# Mutations at the interface between a minibinder and a NUDIX domain protein

The binder covers a patchwork of strands and loops on a NUDIX domain-containing protein from Bacillota. This surface mixes aromatic side chains with acidic and polar ones. The binder has 78 residues and meets it mainly through helix 4, with further contacts from helix 3 and the N-terminus.

Target sequence: METILMNMVRIFKGDEVLVLDKKINEGWEGLTFPGGKMEPFETFEEAAIREIKEETNLNIRNLRYDGTIVWYESNRRLVGMLYTTSDFSGDLITIGDEGKLFFQNYLDFLKVKEKSDSMEDILSIYNHEYREIYIYFDQAGSVTHKKKLI

Starting binder sequence: FGESLEALIERQSPENQATLRRVVALLKNGEVAAARAVFEPIASRMQALAGTGDRDSLNFTPVGHRLRFRIEKRERAQ

Nothing here has been tested at the bench: all structures and effects on binding are computed. Each variant is built on the running best, initially the starting design, and compared with it. Mutations always refer to the binder.

## Helix 2 and the target's N25 loop

K28Q replaces a helix 2 lysine that only grazes target N25. Against the running best, the computed outcome is flat for binding. The glutamine finds no lasting contact, suggesting that the position contributes little in this design, and the mutation is not kept.

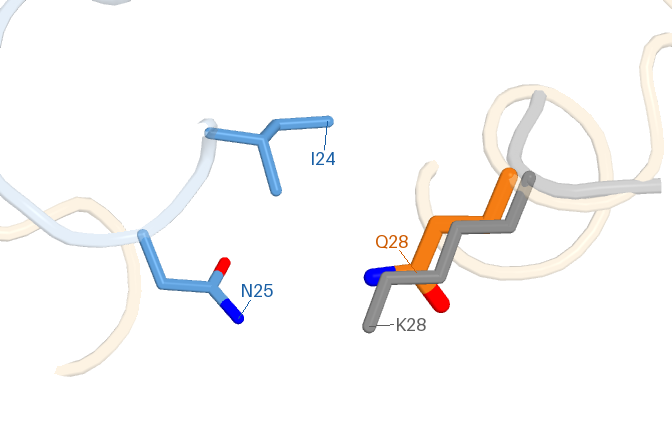
Binder K28Q beside target I24 and N25, with the old side chain in gray, the new one in orange and target residues in blue. Each close-up shows one of several predicted models, with close polar atoms joined by dashes; a bond that most other predictions lack is treated as absent in the text.

## Helix 4 and the surrounding strands and loops

L58E and H65R come together in helix 4. Binder L58 hydrogen-bonds through its backbone to target S74 and N75, while H65 lies against target D117, F137 and G141, hydrogen-bonding to D117 and the G141 backbone. The variant is predicted to be a stronger hit, and it becomes the running best. E58 retains only the backbone bond to N75. R65 packs against target W71 and F137 and forms salt bridges with target E73 and D117. Arginine plausibly suits a site with both rings and carboxylates, although this variant cannot separate the mutations.

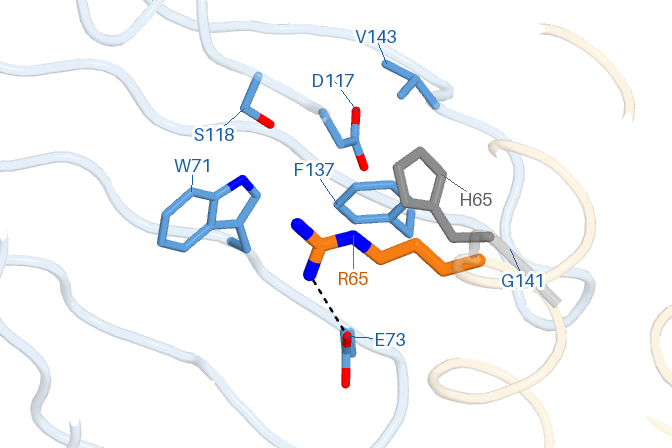
Binder H65R among target W71, E73, D117 and F137.

The next variant pairs S57N with K73L, both in helix 4. Binder S57 makes a backbone hydrogen bond to target Q139, and K73 forms a salt bridge with target E114 and bonds to the backbones of target E29 and K115. Predicted binding stays put, and neither mutation is retained. N57 loses steady contact, while L73 rests against target W28, E29 and E114. This packing, along with new bonds from binder N59, may offset the lost polar contacts.

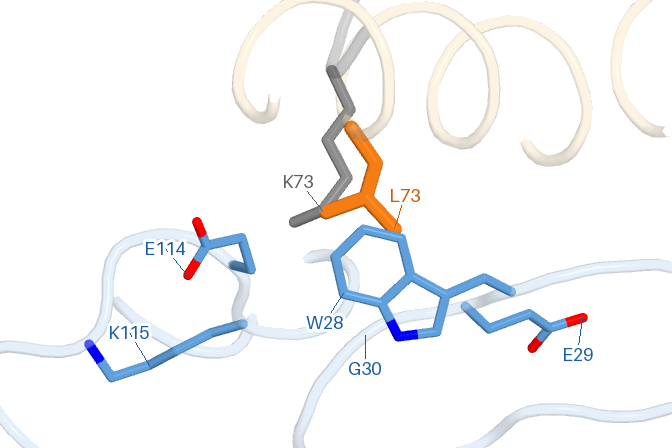
Binder K73L near target W28, E29, E114 and K115.

R65L removes the arginine that spans target W71, F137, E73 and D117. The computed effect on binding is negative, so R65 stays. Leucine packs against target E73, F137 and G141, but it cannot pair with the acids and no longer reaches W71. A short, neutral side chain probably fills this site too poorly.

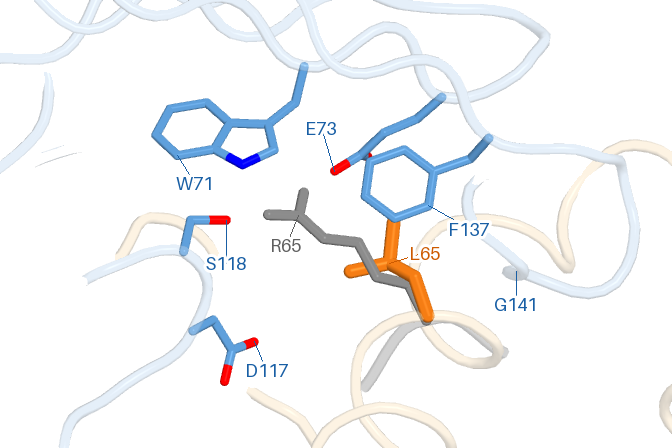
Binder R65L among target W71, E73, D117 and F137.

T61V and R65F alter that same arginine and a nearby threonine, which touches target E73 and hydrogen-bonds to target S74 and the Q139 backbone. This binder is modelled as a hit comparable to the running best and is not adopted. V61 packs against target E73, F137 and Q139, and F65 against target D117, F137 and V143. Broader nonpolar packing may compensate for the missing polar bonds, so charge at position 65 appears dispensable in this combination.

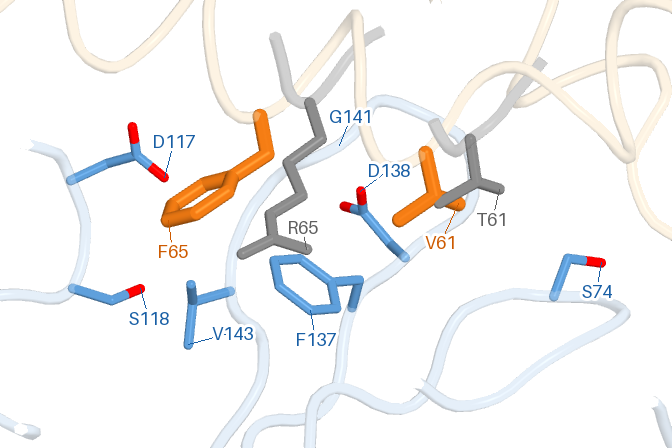
Binder T61V and R65F near target S74, D117, F137 and V143.

R70L changes a helix 4 arginine that, in the running best, hydrogen-bonds to the backbone of target G27. Predicted binding goes up, and the variant becomes the running best. L70 lies against target I24 and E29. Elsewhere, binder K28 settles onto target I24, R65 reaches target W28, and the F1 backbone bonds to target K22. The gain could reflect leucine's own packing or a closer fit to this loop once the long, charged side chain is gone.

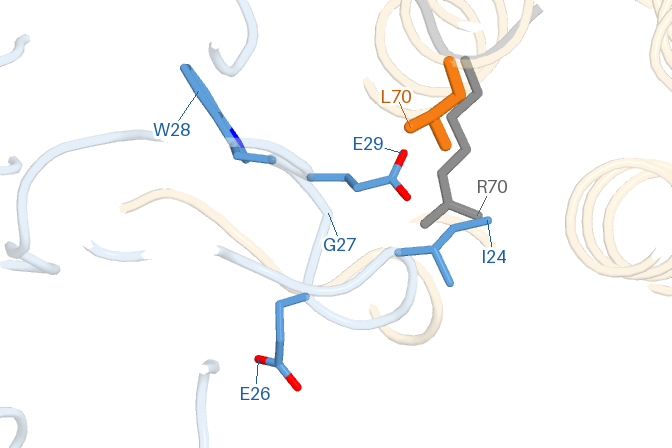
Binder R70L beside target I24, G27, W28 and E29.

P62R replaces the helix 4 proline that sits against target E73 and R76. The computed outcome is strongly negative for binding, and the mutation is dropped. R62 forms a salt bridge with E73 but brings its positive charge close to R76, and binder F1 loses contact with target K22 and W71. Repulsion and the loss of proline's compact, rigid shape may both contribute.

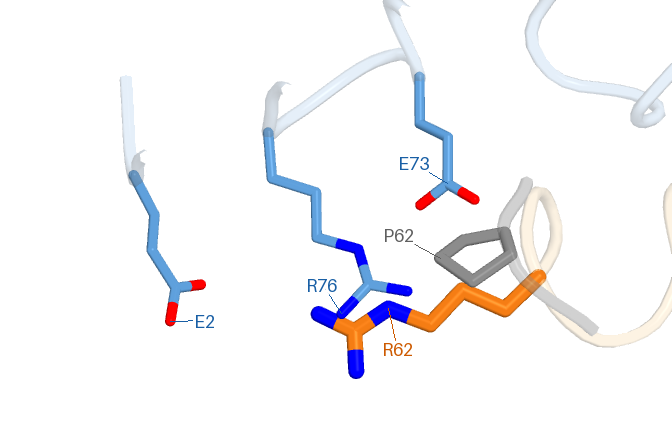
Binder P62R beside target E73 and R76.

## Helix 3 and the target's Q139 loop

P41D and Q47L both fall in helix 3. Binder P41 has no persistent target contact, whereas Q47 packs against target D138 and Q139 and hydrogen-bonds to the backbones of Q139 and A140. The variant is predicted to be a weaker hit and is set aside. D41 also stays clear of the target, and L47 touches only D138. Leucine's inability to bond to the loop backbone is a likely cause, though an effect of P41D on the helix cannot be excluded.

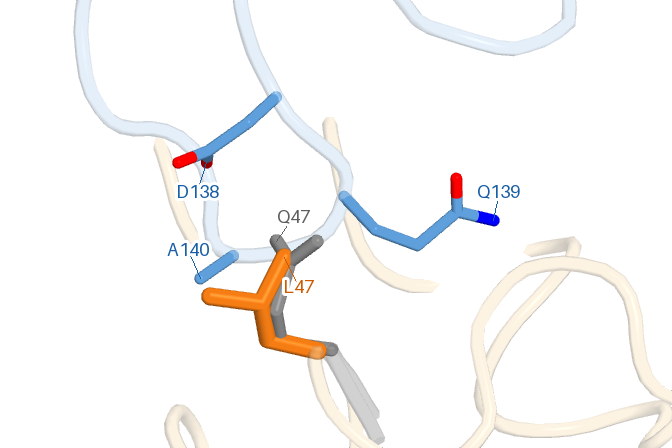
Binder Q47L beside target D138, Q139 and A140.

## Contacts around the interface rim

K73A shortens the helix 4 lysine, which now forms a salt bridge with target E29 and leans on target E114. Modelled binding goes down, so the lysine stays. Alanine makes no steady contact. Since the earlier leucine variant held level while still touching these residues, the loss may concern reach as well as charge.

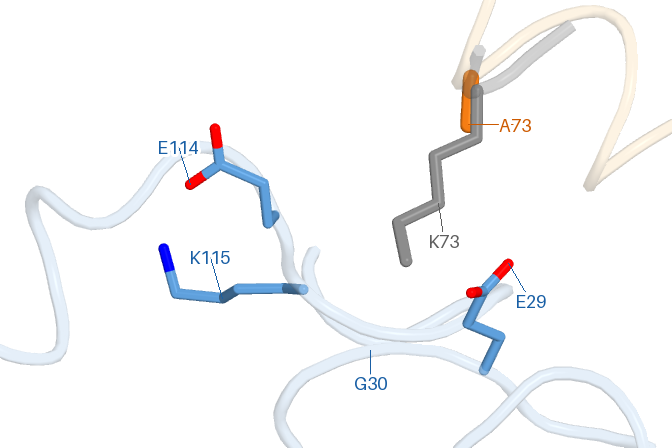
Binder K73A near target E29 and E114.

A50I enlarges a binder loop residue that rests on target Q139. The computed result is flat for binding, and the running best is unchanged. Isoleucine touches the same glutamine, so there seems to be room for extra bulk but little to gain from it.

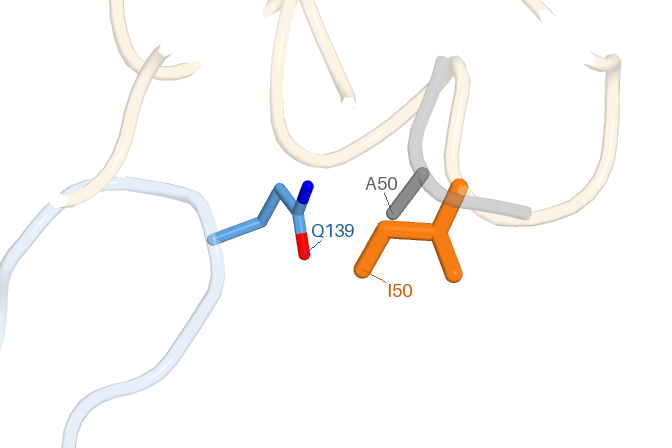
Binder A50I beside target Q139.

E3Q and K73Y change charged residues in the N-terminal loop and helix 4. Binder E3 forms a salt bridge with target R76, and K73 pairs with target E29 while touching target E114. The resulting binder is a weaker predicted hit and is not kept. Q3 retains a hydrogen bond to R76, Y73 packs against target E29, G30 and E114, and binder F1 loses contact with target M8 and K22. The lost charge pairing is a plausible cause, but neither mutation can be singled out.

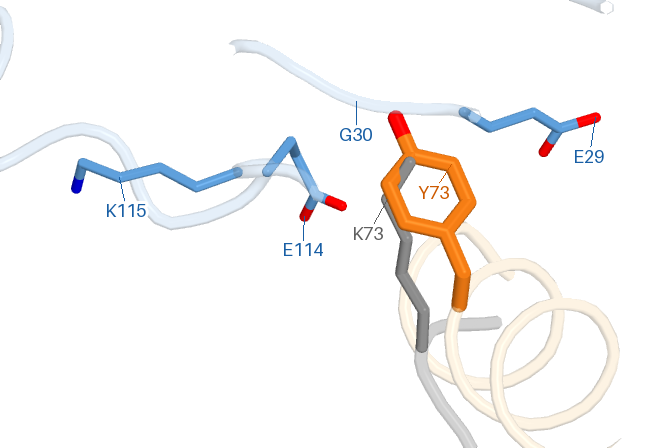
Binder K73Y near target E29, G30 and E114.

E58L restores the original leucine in helix 4, replacing a glutamate whose backbone hydrogen-bonds to target N75. Predicted binding rises, and this variant becomes the running best. L58 makes the same bond, and binder F1 gains a backbone-to-backbone bond with target W28. The contacts at position 58 do not explain the improvement. It does suggest that H65R drove the earlier gain from the L58E and H65R pair.

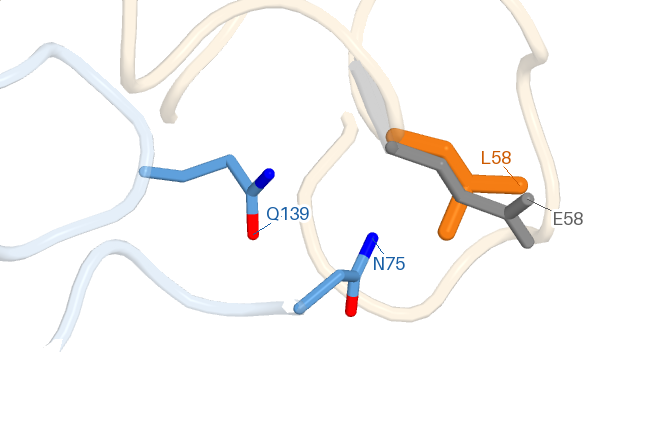
Binder E58L near target N75 and Q139.

## The target's I24 loop and its neighbors

V24M in helix 2 and A43L in helix 3 enlarge binder residues that merely brush target I24 and A140, respectively. The computed effect on binding is strongly negative, and both are discarded. Each new side chain packs against its target neighbor, but binder Q47 loses its contact with target D138 and its bond to the Q139 backbone. Added bulk at either site may displace the binder from a better fit.

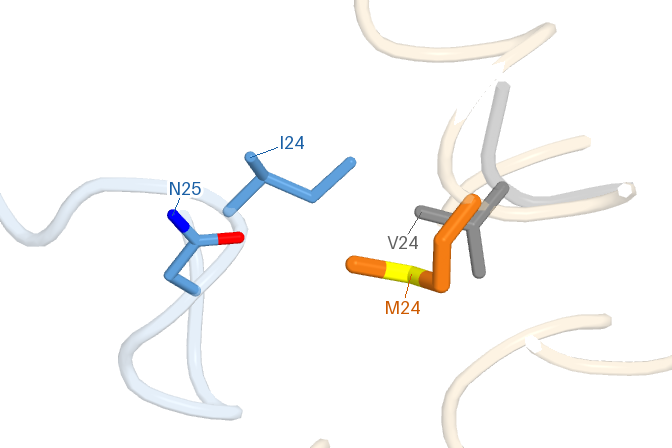
Binder V24M beside target I24 and N25.

K28R revisits the helix 2 lysine, which by now packs against target I24 and hydrogen-bonds to target N25. The variant is predicted to be a far weaker hit, and K28 stays. Arginine scarcely reaches N25, and binder F1 and R65 both lose contact with target W28. Although the charge is preserved, the broader headgroup may fit this loop poorly. The earlier tolerance of glutamine applied to a design in which K28 was hardly engaged.

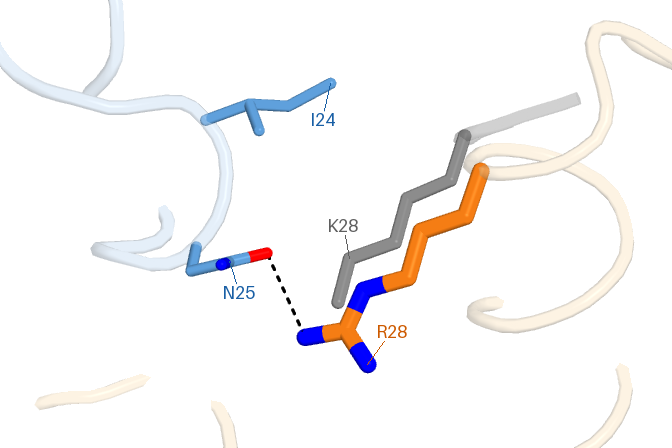
Binder K28R beside target I24 and N25.

L70A trims the helix 4 leucine lying against target I24 and E29. Modelled binding holds steady, and the running best keeps L70. Alanine makes only glancing contact with these residues, while binder F69 and K73 pack against E29 and R66 bonds to the I24 backbone. The benefit of R70L may therefore owe more to removing arginine than to leucine's packing.

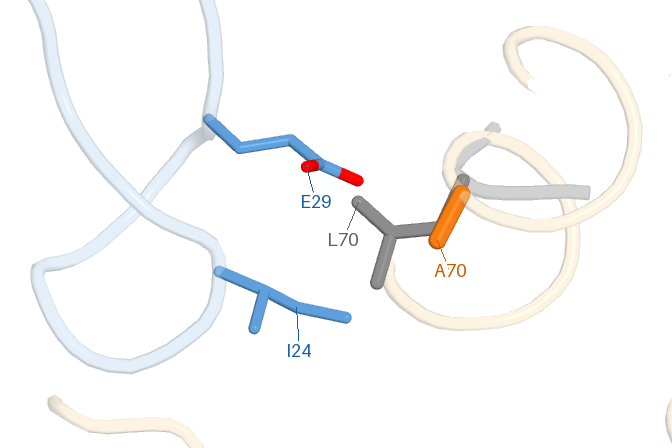
Binder L70A beside target I24 and E29.

## Helix 4 and the target's S74 turn

T61S and P62D change adjacent helix 4 residues. Binder T61 touches target E73 and hydrogen-bonds to target S74 and the Q139 backbone, while P62 rests against target E73 and R76. The computed outcome is negative for binding, and the pair is not adopted. S61 bonds to S74 but loses Q139. D62 forms a salt bridge with R76 but sits near the like charge of E73. As with P62R, a charge here meets both a partner and an opponent, which may explain the decline, though T61S could share responsibility.

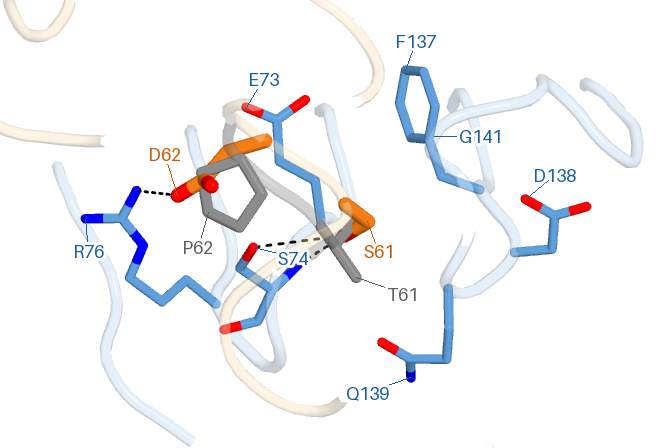
Binder T61S and P62D near target E73, S74, R76 and Q139.

## What the target favors

The best design overall differs from the start only by H65R and R70L. It is predicted to bind far better than the starting design, and its modelled interface is a confident one.

Final binder sequence: FGESLEALIERQSPENQATLRRVVALLKNGEVAAARAVFEPIASRMQALAGTGDRDSLNFTPVGRRLRFLIEKRERAQ

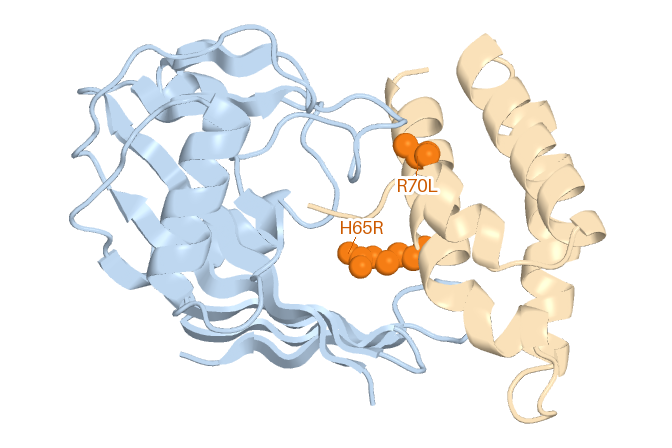
The whole final complex, with the target in pale blue, the binder in pale orange and the side chains that differ from the start as orange spheres.

The predictions favor an interface centered on helix 4. Binder position 65 suits arginine, which reaches target W28, W71 and F137 while pairing with target E73 and D117. Leucine falls short there, although phenylalanine is tolerated alongside T61V. Position 62 is best left as proline between target E73 and R76, position 58 favors leucine over glutamate, and position 70 accepts leucine or alanine. Position 73 appears to need a side chain that reaches target E29 and E114, with lysine the best-supported choice.

Outside that helix, the models favor keeping binder K28 against target I24 and N25. Evidence from paired mutations also supports Q47 for bonding to the target's Q139 loop and E3 opposite target R76. Binder F1, never mutated, packs against target M6, M8, W28 and W71, and several variants with weaker predicted binding disturb it. The predictions argue against charge at binder position 62, arginine at 28 or 70, and enlarging positions 24 and 43 together.